# Designing a minibinder against a glycosyl transferase family 1 domain-containing protein

A proline lodged in a helix was the most distinctive residue of this site, its ring offering a small nonpolar surface right beside a glutamate. The target was a glycosyl transferase family 1 domain-containing protein from Enterobacteriaceae, and the binder had 68 residues.

Target sequence: MAFIGRIRPRSGLEELLKASSIVKTKFPELTVEIIGSGEEPYIKTLKVEYPFANFIGGLYNQEDIISATKGCPIGVYGGDAGLSTVHYMSLGLAAIVHNDLLNHMGPEPSYVRDGYNGILFERNNINDLADKICLLFGNEELTYNLRKNALKTFKELSSPSMAEKLLDIIFNKEVK

Starting binder: MEEISYIVDIFPREENGKKEWVLKIIEIKNGEEKEVELPFDPREQALKFNESTYRFELKPDGELYPLD

This is the structural model for those sequences.
């Protein structure tokens, strides 16, 4: 599974790694690919405590990100998410984000529809996060459908453009 | 003829114990500014953000430029 984003406490990477430790008791072959950068002392602490995690560092071109996430079925955020939600969908990853949709870093986690294109877990509940990861690794058909629908969601978000959608909002809402 | 641009800001706000996303728009036309705030429902408006920023200028060329 993959995490793509800034590495800071609000991103909930530590919470994700705690959940991953639980998941590994049932799925020992679990790999955790971590793409992003942050404060080096914080990252070093996580590397020591969670040696199974693969800290890749920041990747800035699409080809490197695709290569690093190859074979990953899911993209996960243990904390408050934003743009990474849509980034997971663009890569054909099922997104797992917390269910407190109004308290994320951005509006993008609201594009996750539980059981359709991703899975929601209870915010700050490490055991629930682990259960949802185990659910997907234990059910290939569900995971395949979530991934297919995640990519479909990304395609629907991409057209019309954000600028065009904003203009439609501006003109339609101002006519009240 | 006339150049119209918009400053767009999308942010969360809590009001009367309710949290909501807000879409704030400032229309700039001939040096005059007109401001409006609209409720924003991410699932209905389905905006695709390309940056981890939620404040933009929509310039007359029809393109978005991040502000910040």
């Amino acid at each position: 599974m993959a995490f793509i984003g800034r590495i800071r406490p609000r991103s909930g990477l530590e919470e994700l790694l705690k959940a991953s430790s639980i998941v590994k008791t049932k799925f020992p072959e679990l790999t955790v690919e971590i793409i992003g950068s942050g404060e080096e002392p914080y990252i070093k602490t996580l590397k020591v405590e969670y040696p199974f995690a693969n800290f890749i560092g920041g990747l800035y071109n699409q080809e490197d990100i695709i290569s690093a996430t190859k074979g990953c079925p899911i993209g996960v955020y243990g904390g408050d998410a934003g743009l990474s939600t849509v980034h997971y969908m663009s890569l054909g990853l099922a997104a797992i984000v917390h269910n407190d949709l109004l308290n994320h870093m951005g509006p993008e986690p609201s594009y996750v529809r539980d059981g359709y294109n991703g899975i929601l877990f209870e915010r700050n509940n490490i055991n629930d996060l682990a259960d949802k990861i185990c659910l997907l690794f234990g059910n290939e058909e569900l995971t395949y459908n979530l991934r297919k629908n995640a990519l479909k969601t990304f395609k629907e978000l991409s057209s019309p453009s954000m600028a065009e959608k904003l203009l439609d909002i501006i003109f339609n809402k101002e006519v009240k | 003829m006339e150049e119209i641009s918009y400053i767009v800001d999308i942010f969360p706000r809590e009001e009367n114990g309710k949290k909501e996303w807000v879409l704030k728009i400032i229309e700039i036309k001939n040096g005059e500014e007109k401001e409006v705030e609209l409720p924003f429902d991410p699932r209905e408006q389905a905006l695709k953000f390309n940056e981890s920023t939620y404040r933009f200028e929509l310039k007359p060329d029809g393109e978005l430029y991040p502000l910040d």

The binder's W21, F40, P42, F49 and Y54 surrounded that proline, target P107, while its strands lay against a helical stretch bearing target M162, L166, I169 and I170. All structures and outcomes here were computed, not measured at the bench. Each variant was made by mutating the current lead, initially the starting binder.

## 1. A46→L

A46→L in the binder left predicted binding about as it was. In this loop, leucine kept alanine's backbone hydrogen bond to target K165 and added packing against Y111 and L157. The extra contact brought no clear benefit, and the mutation was dropped.

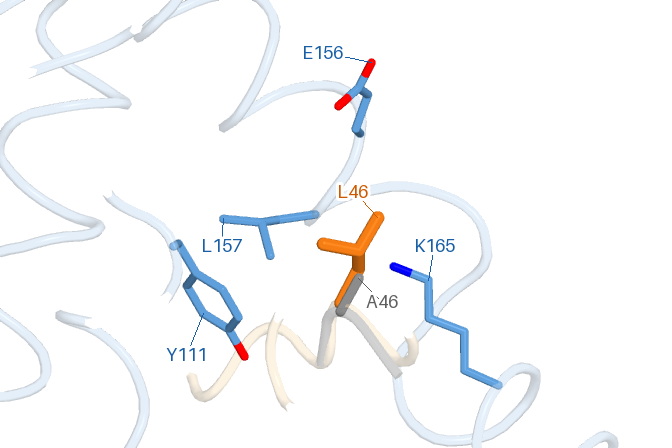
A46→L near target Y111, E156, L157 and K165, with the old side chain gray, the new one orange and target residues blue. Each close-up shows one of several predicted models, with close polar atoms joined by dashes; the text goes by what most predictions agree on, which may be fewer bonds.

## 2. Y54→F + F56→I + L64→Q

The outcome of Y54→F + F56→I + L64→Q was a large loss of predicted binding, with no reliable pose. The set removed the hydroxyl available to bond with target E108, shrank a side chain against M162, and made a contact with M162, A163 and L166 polar. Any of these could have been responsible, and none was kept.

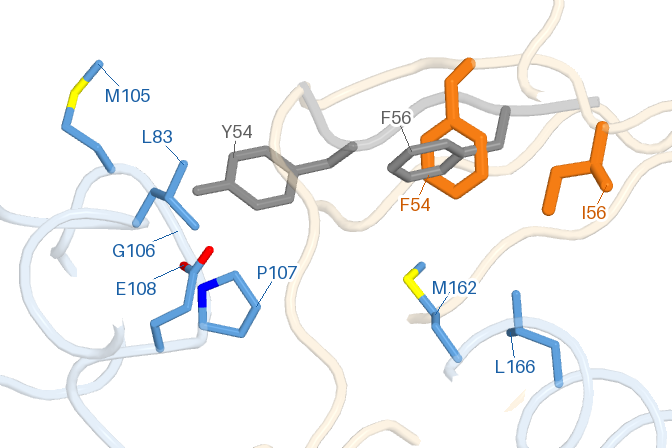
Y54→F and F56→I overlaid on the earlier pose, with target L83, G106, P107, E108, M162 and L166.

## 3. L38→D

With L38→D, modelled binding was severely compromised, and the binder could not be placed with confidence. Leucine, on the third strand, had rested against target K173. Aspartate might seem a natural partner for lysine, but it is short and forms strands poorly, and the contact probably relied on lysine's hydrocarbon stem. Leucine stayed.

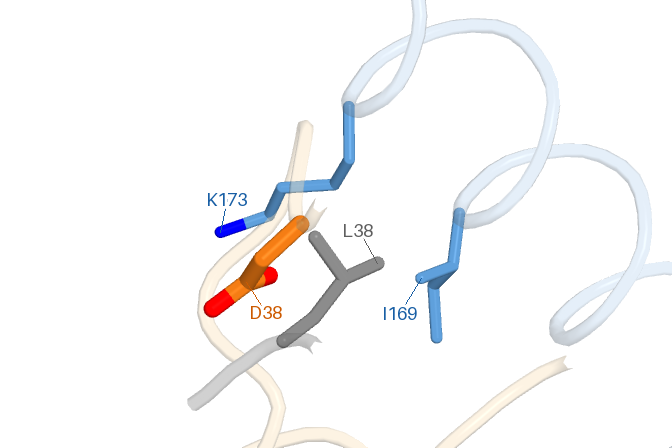
L38→D overlaid on the earlier pose, with target I169 and K173.

## 4. P42→E

Carrying P42→E, the binder was predicted to underperform the current lead. Proline had nestled against target P107, S110 and Y111, whereas the variant had no dependable pose. A flexible, charged side chain plausibly suited this spot less than a compact ring, so proline remained.

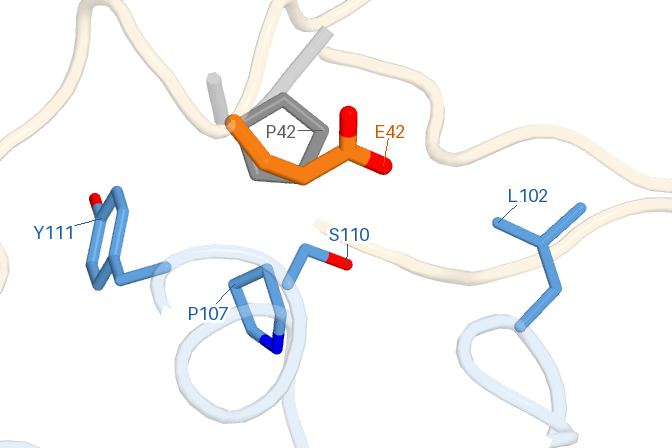
P42→E with target L102, P107, S110 and Y111.

## 5. L64→I

Per the model, L64→I probably enhanced recognition of the target. On the fifth strand, leucine had touched target M162, A163 and L166, while isoleucine kept only A163. However, binder Y6, F56 and L58 gained contacts with target L167, L166 and A163, respectively, as binder L38 and Q45 lost theirs with K173 and I169. The branched, strand-favoring residue may have reseated the sheet against the helix. This variant became the current lead.

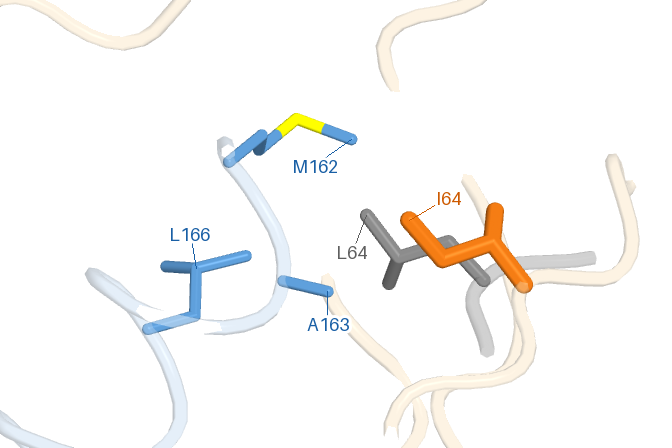
L64→I with target M162, A163 and L166.

## 6. R43→K + F49→P + G62→A

The consequence of R43→K + F49→P + G62→A was greatly weakened predicted binding, without a trustworthy pose. Binder R43 had bonded to the backbone of target S110, F49 had covered P107, E108 and M162, and G62 had grazed A163 and L167. Losing the aromatic ring was one plausible cause, though it was not isolated. The set was discarded.

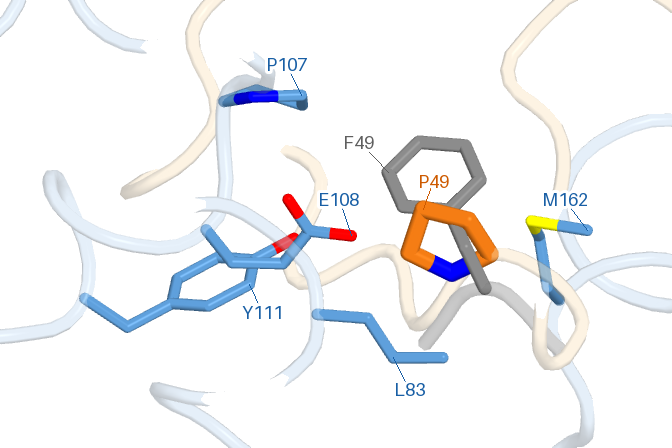
F49→P with target L83, P107, E108, Y111 and M162.

## 7. V36→T

V36→T in the binder strengthened predicted binding and was carried forward. Valine, on the third strand, had made no lasting target contact, and threonine only brushed target K173. A hydroxyl may suit the neighborhood of a lysine, but so faint a contact did not explain the gain.

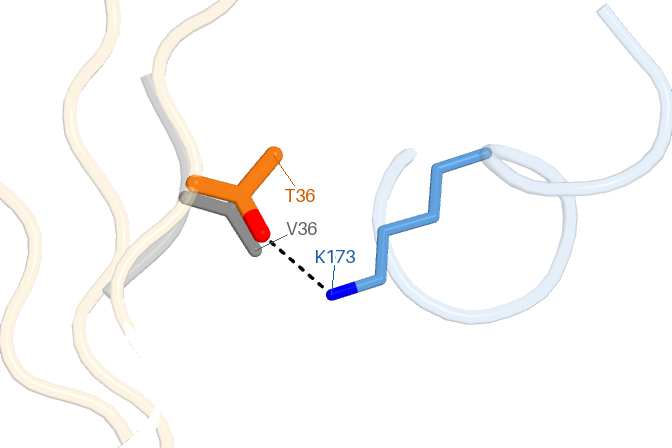
V36→T with target K173.

## 8. F40→I

The outcome of F40→I was a steep loss of computed binding. Phenylalanine had lain against target P107, whereas isoleucine made no consistent contact. Binder V8 and L47 also lost their packing on target L166 and M162, respectively. Hydrophobicity alone seemed insufficient in this loop, perhaps because proline rings pack especially well against aromatic faces. The mutation was rejected.

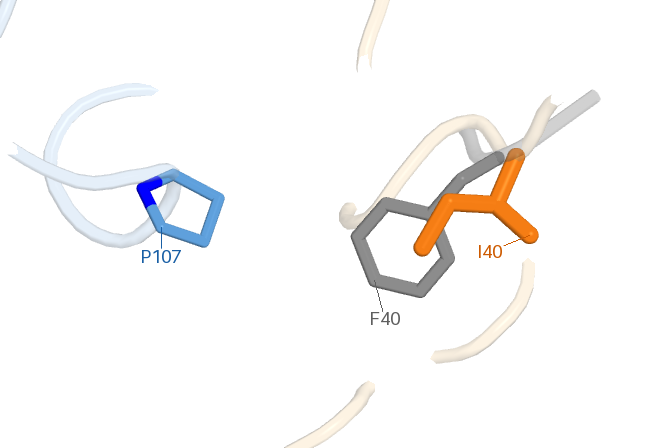
F40→I with target P107.

## 9. A46→P

With A46→P, binding was expected to improve, and this variant became the current lead. Proline retained the backbone hydrogen bond to target K165 and added packing against Y111 and L157, although binder L23 lost touch with target I169. Leucine had reached the same residues without benefit, so proline's advantage may have come from stiffening the loop.

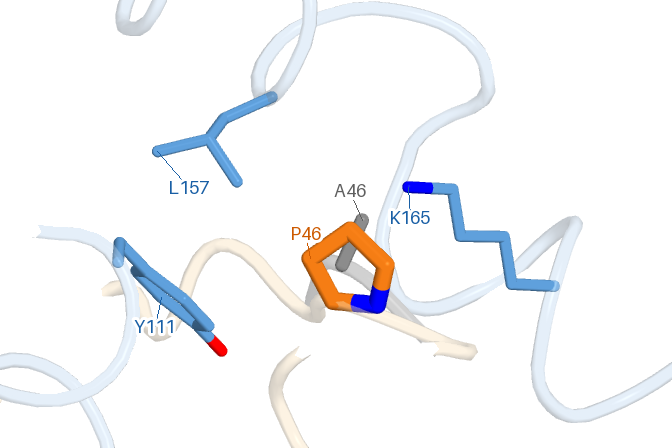
A46→P with target Y111, L157 and K165.

## 10. S52→V

With S52→V included, the binder was predicted to trail the current lead. Both serine and valine merely skimmed target L83 from this loop, so the contacts left the decline unexplained. Serine was retained.

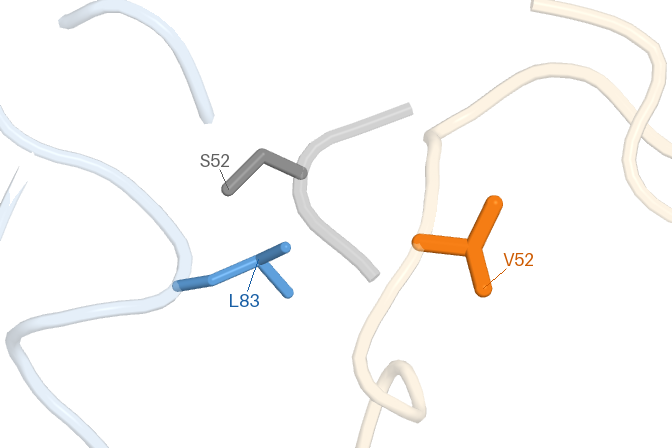
S52→V near target L83, with the old binder overlaid on the new pose.

## 11. Y54→S

Per the model, Y54→S sharply impaired recognition of the target. This loop tyrosine had packed against target G106, P107 and E108, with hydrogen bonds to E108 and the L83 backbone. Serine kept none of these, presumably because its hydroxyl lacked the ring's reach. New packing between binder T36 and target K173 did not compensate, and tyrosine stayed.

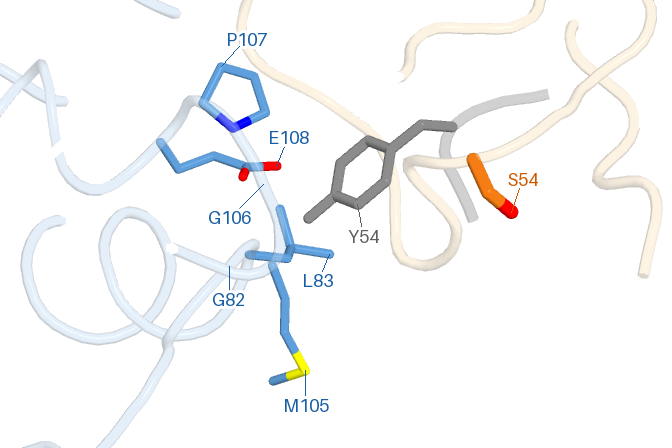
Y54→S with target G82, L83, M105, G106, P107 and E108.

## 12. F40→Y + L47→F + E51→N

The consequence of F40→Y + L47→F + E51→N was stronger predicted binding, and all three entered the current lead. Y40 preserved an aromatic ring against target P107. F47 kept the backbone hydrogen bond to target Y111 and the packing on M162 and K165, and also reached L166. N51, like the glutamate, scarcely met target L83. Elsewhere, binder W21 gained target L102, while binder K19 lost N103. No single mutation could be credited.

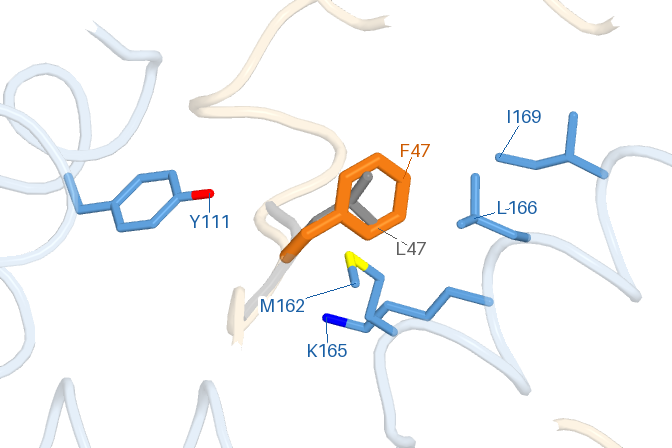
L47→F with target Y111, M162, K165, L166 and I169.

## 13. L23→M

L23→M in the binder left modelled binding essentially unchanged and was not adopted. Either side chain reached target L166 and I169 from the second strand. Binder I64 gained contact with target M162, while Y6 lost L167 and V8 lost L166, apparently an even trade.

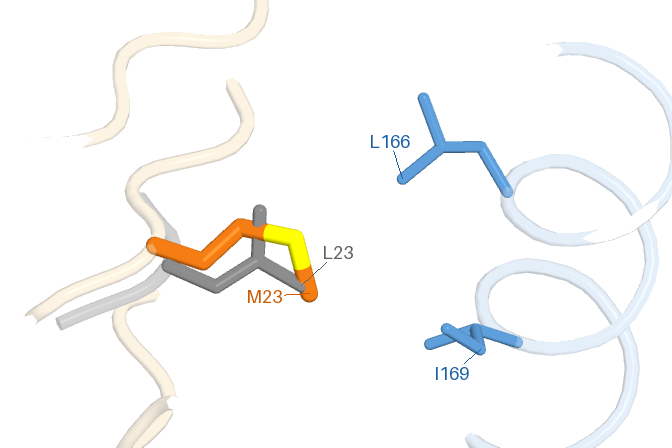
L23→M with target L166 and I169.

## 14. Y40→I + R43→F + F49→K

The outcome of Y40→I + R43→F + F49→K was a major loss of predicted binding, and no credible pose emerged. The aromatic rings at binder positions 40 and 49 no longer flanked target P107, and the arginine that had bonded to the backbone of target S110 and V112 was gone. Isoleucine at 40 had already fared badly alone, but the other mutations may have contributed. None was kept.

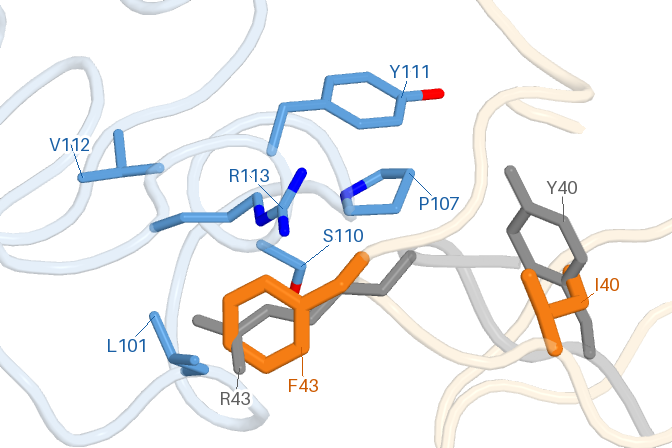
R43→F and Y40→I with target L101, P107, S110, Y111, V112 and R113.

## 15. K19→E + Y40→L + F49→L

With K19→E + Y40→L + F49→L, binding was expected to suffer badly, and the pose became uncertain. Glutamate reversed the charge of a second-strand residue that had leaned on target L102, while the leucines replaced rings beside target P107. The result fitted an aromatic preference there without isolating it, and the current lead stood.

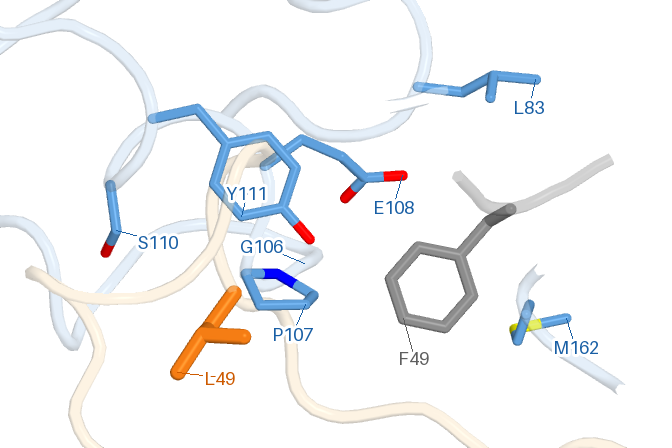
F49→L overlaid on the earlier pose, with target L83, G106, P107, E108, Y111 and M162.

## The final design and what the target wanted

The best design was variant 12, which carried V36→T + F40→Y + A46→P + L47→F + E51→N + L64→I. It was predicted to bind far better than the starting binder, through a confidently modelled interface.

Final binder: MEEISYIVDIFPREENGKKEWVLKIIEIKNGEEKETELPYDPREQPFKFNNSTYRFELKPDGEIYPLD

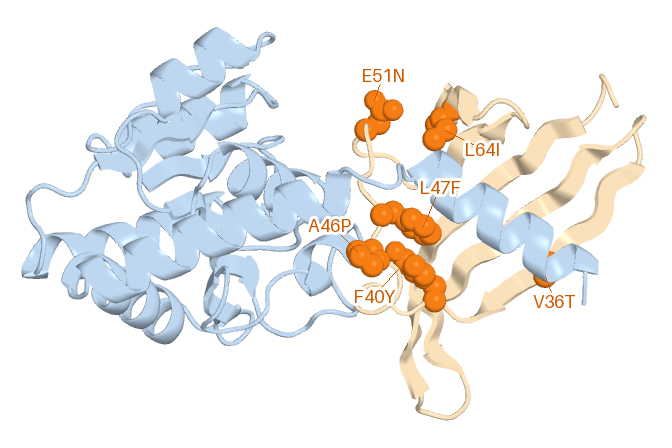
The final complex, with the target pale blue, the binder pale orange and side chains that differ from the start as orange spheres.

The predictions favored aromatic rings around target P107: phenylalanine or tyrosine at binder position 40, and tyrosine at 54, which also bonded to target E108. Binder W21 and F49 completed this cluster, and R43 bonded to the nearby target backbone, though none of these three was tested alone. Proline was favored at loop positions 42 and 46.

Along target M162 to I170, the modelled interface rested on hydrophobic binder residues, including Y6, V8, L23, I25, F47, F56 and L58, with isoleucine preferred to leucine at 64. Near target K173, the predictions favored threonine at 36 and leucine at 38. They argued against acidic residues at 38 or 42, valine at 52, and replacing the rings around target P107 with small or aliphatic side chains.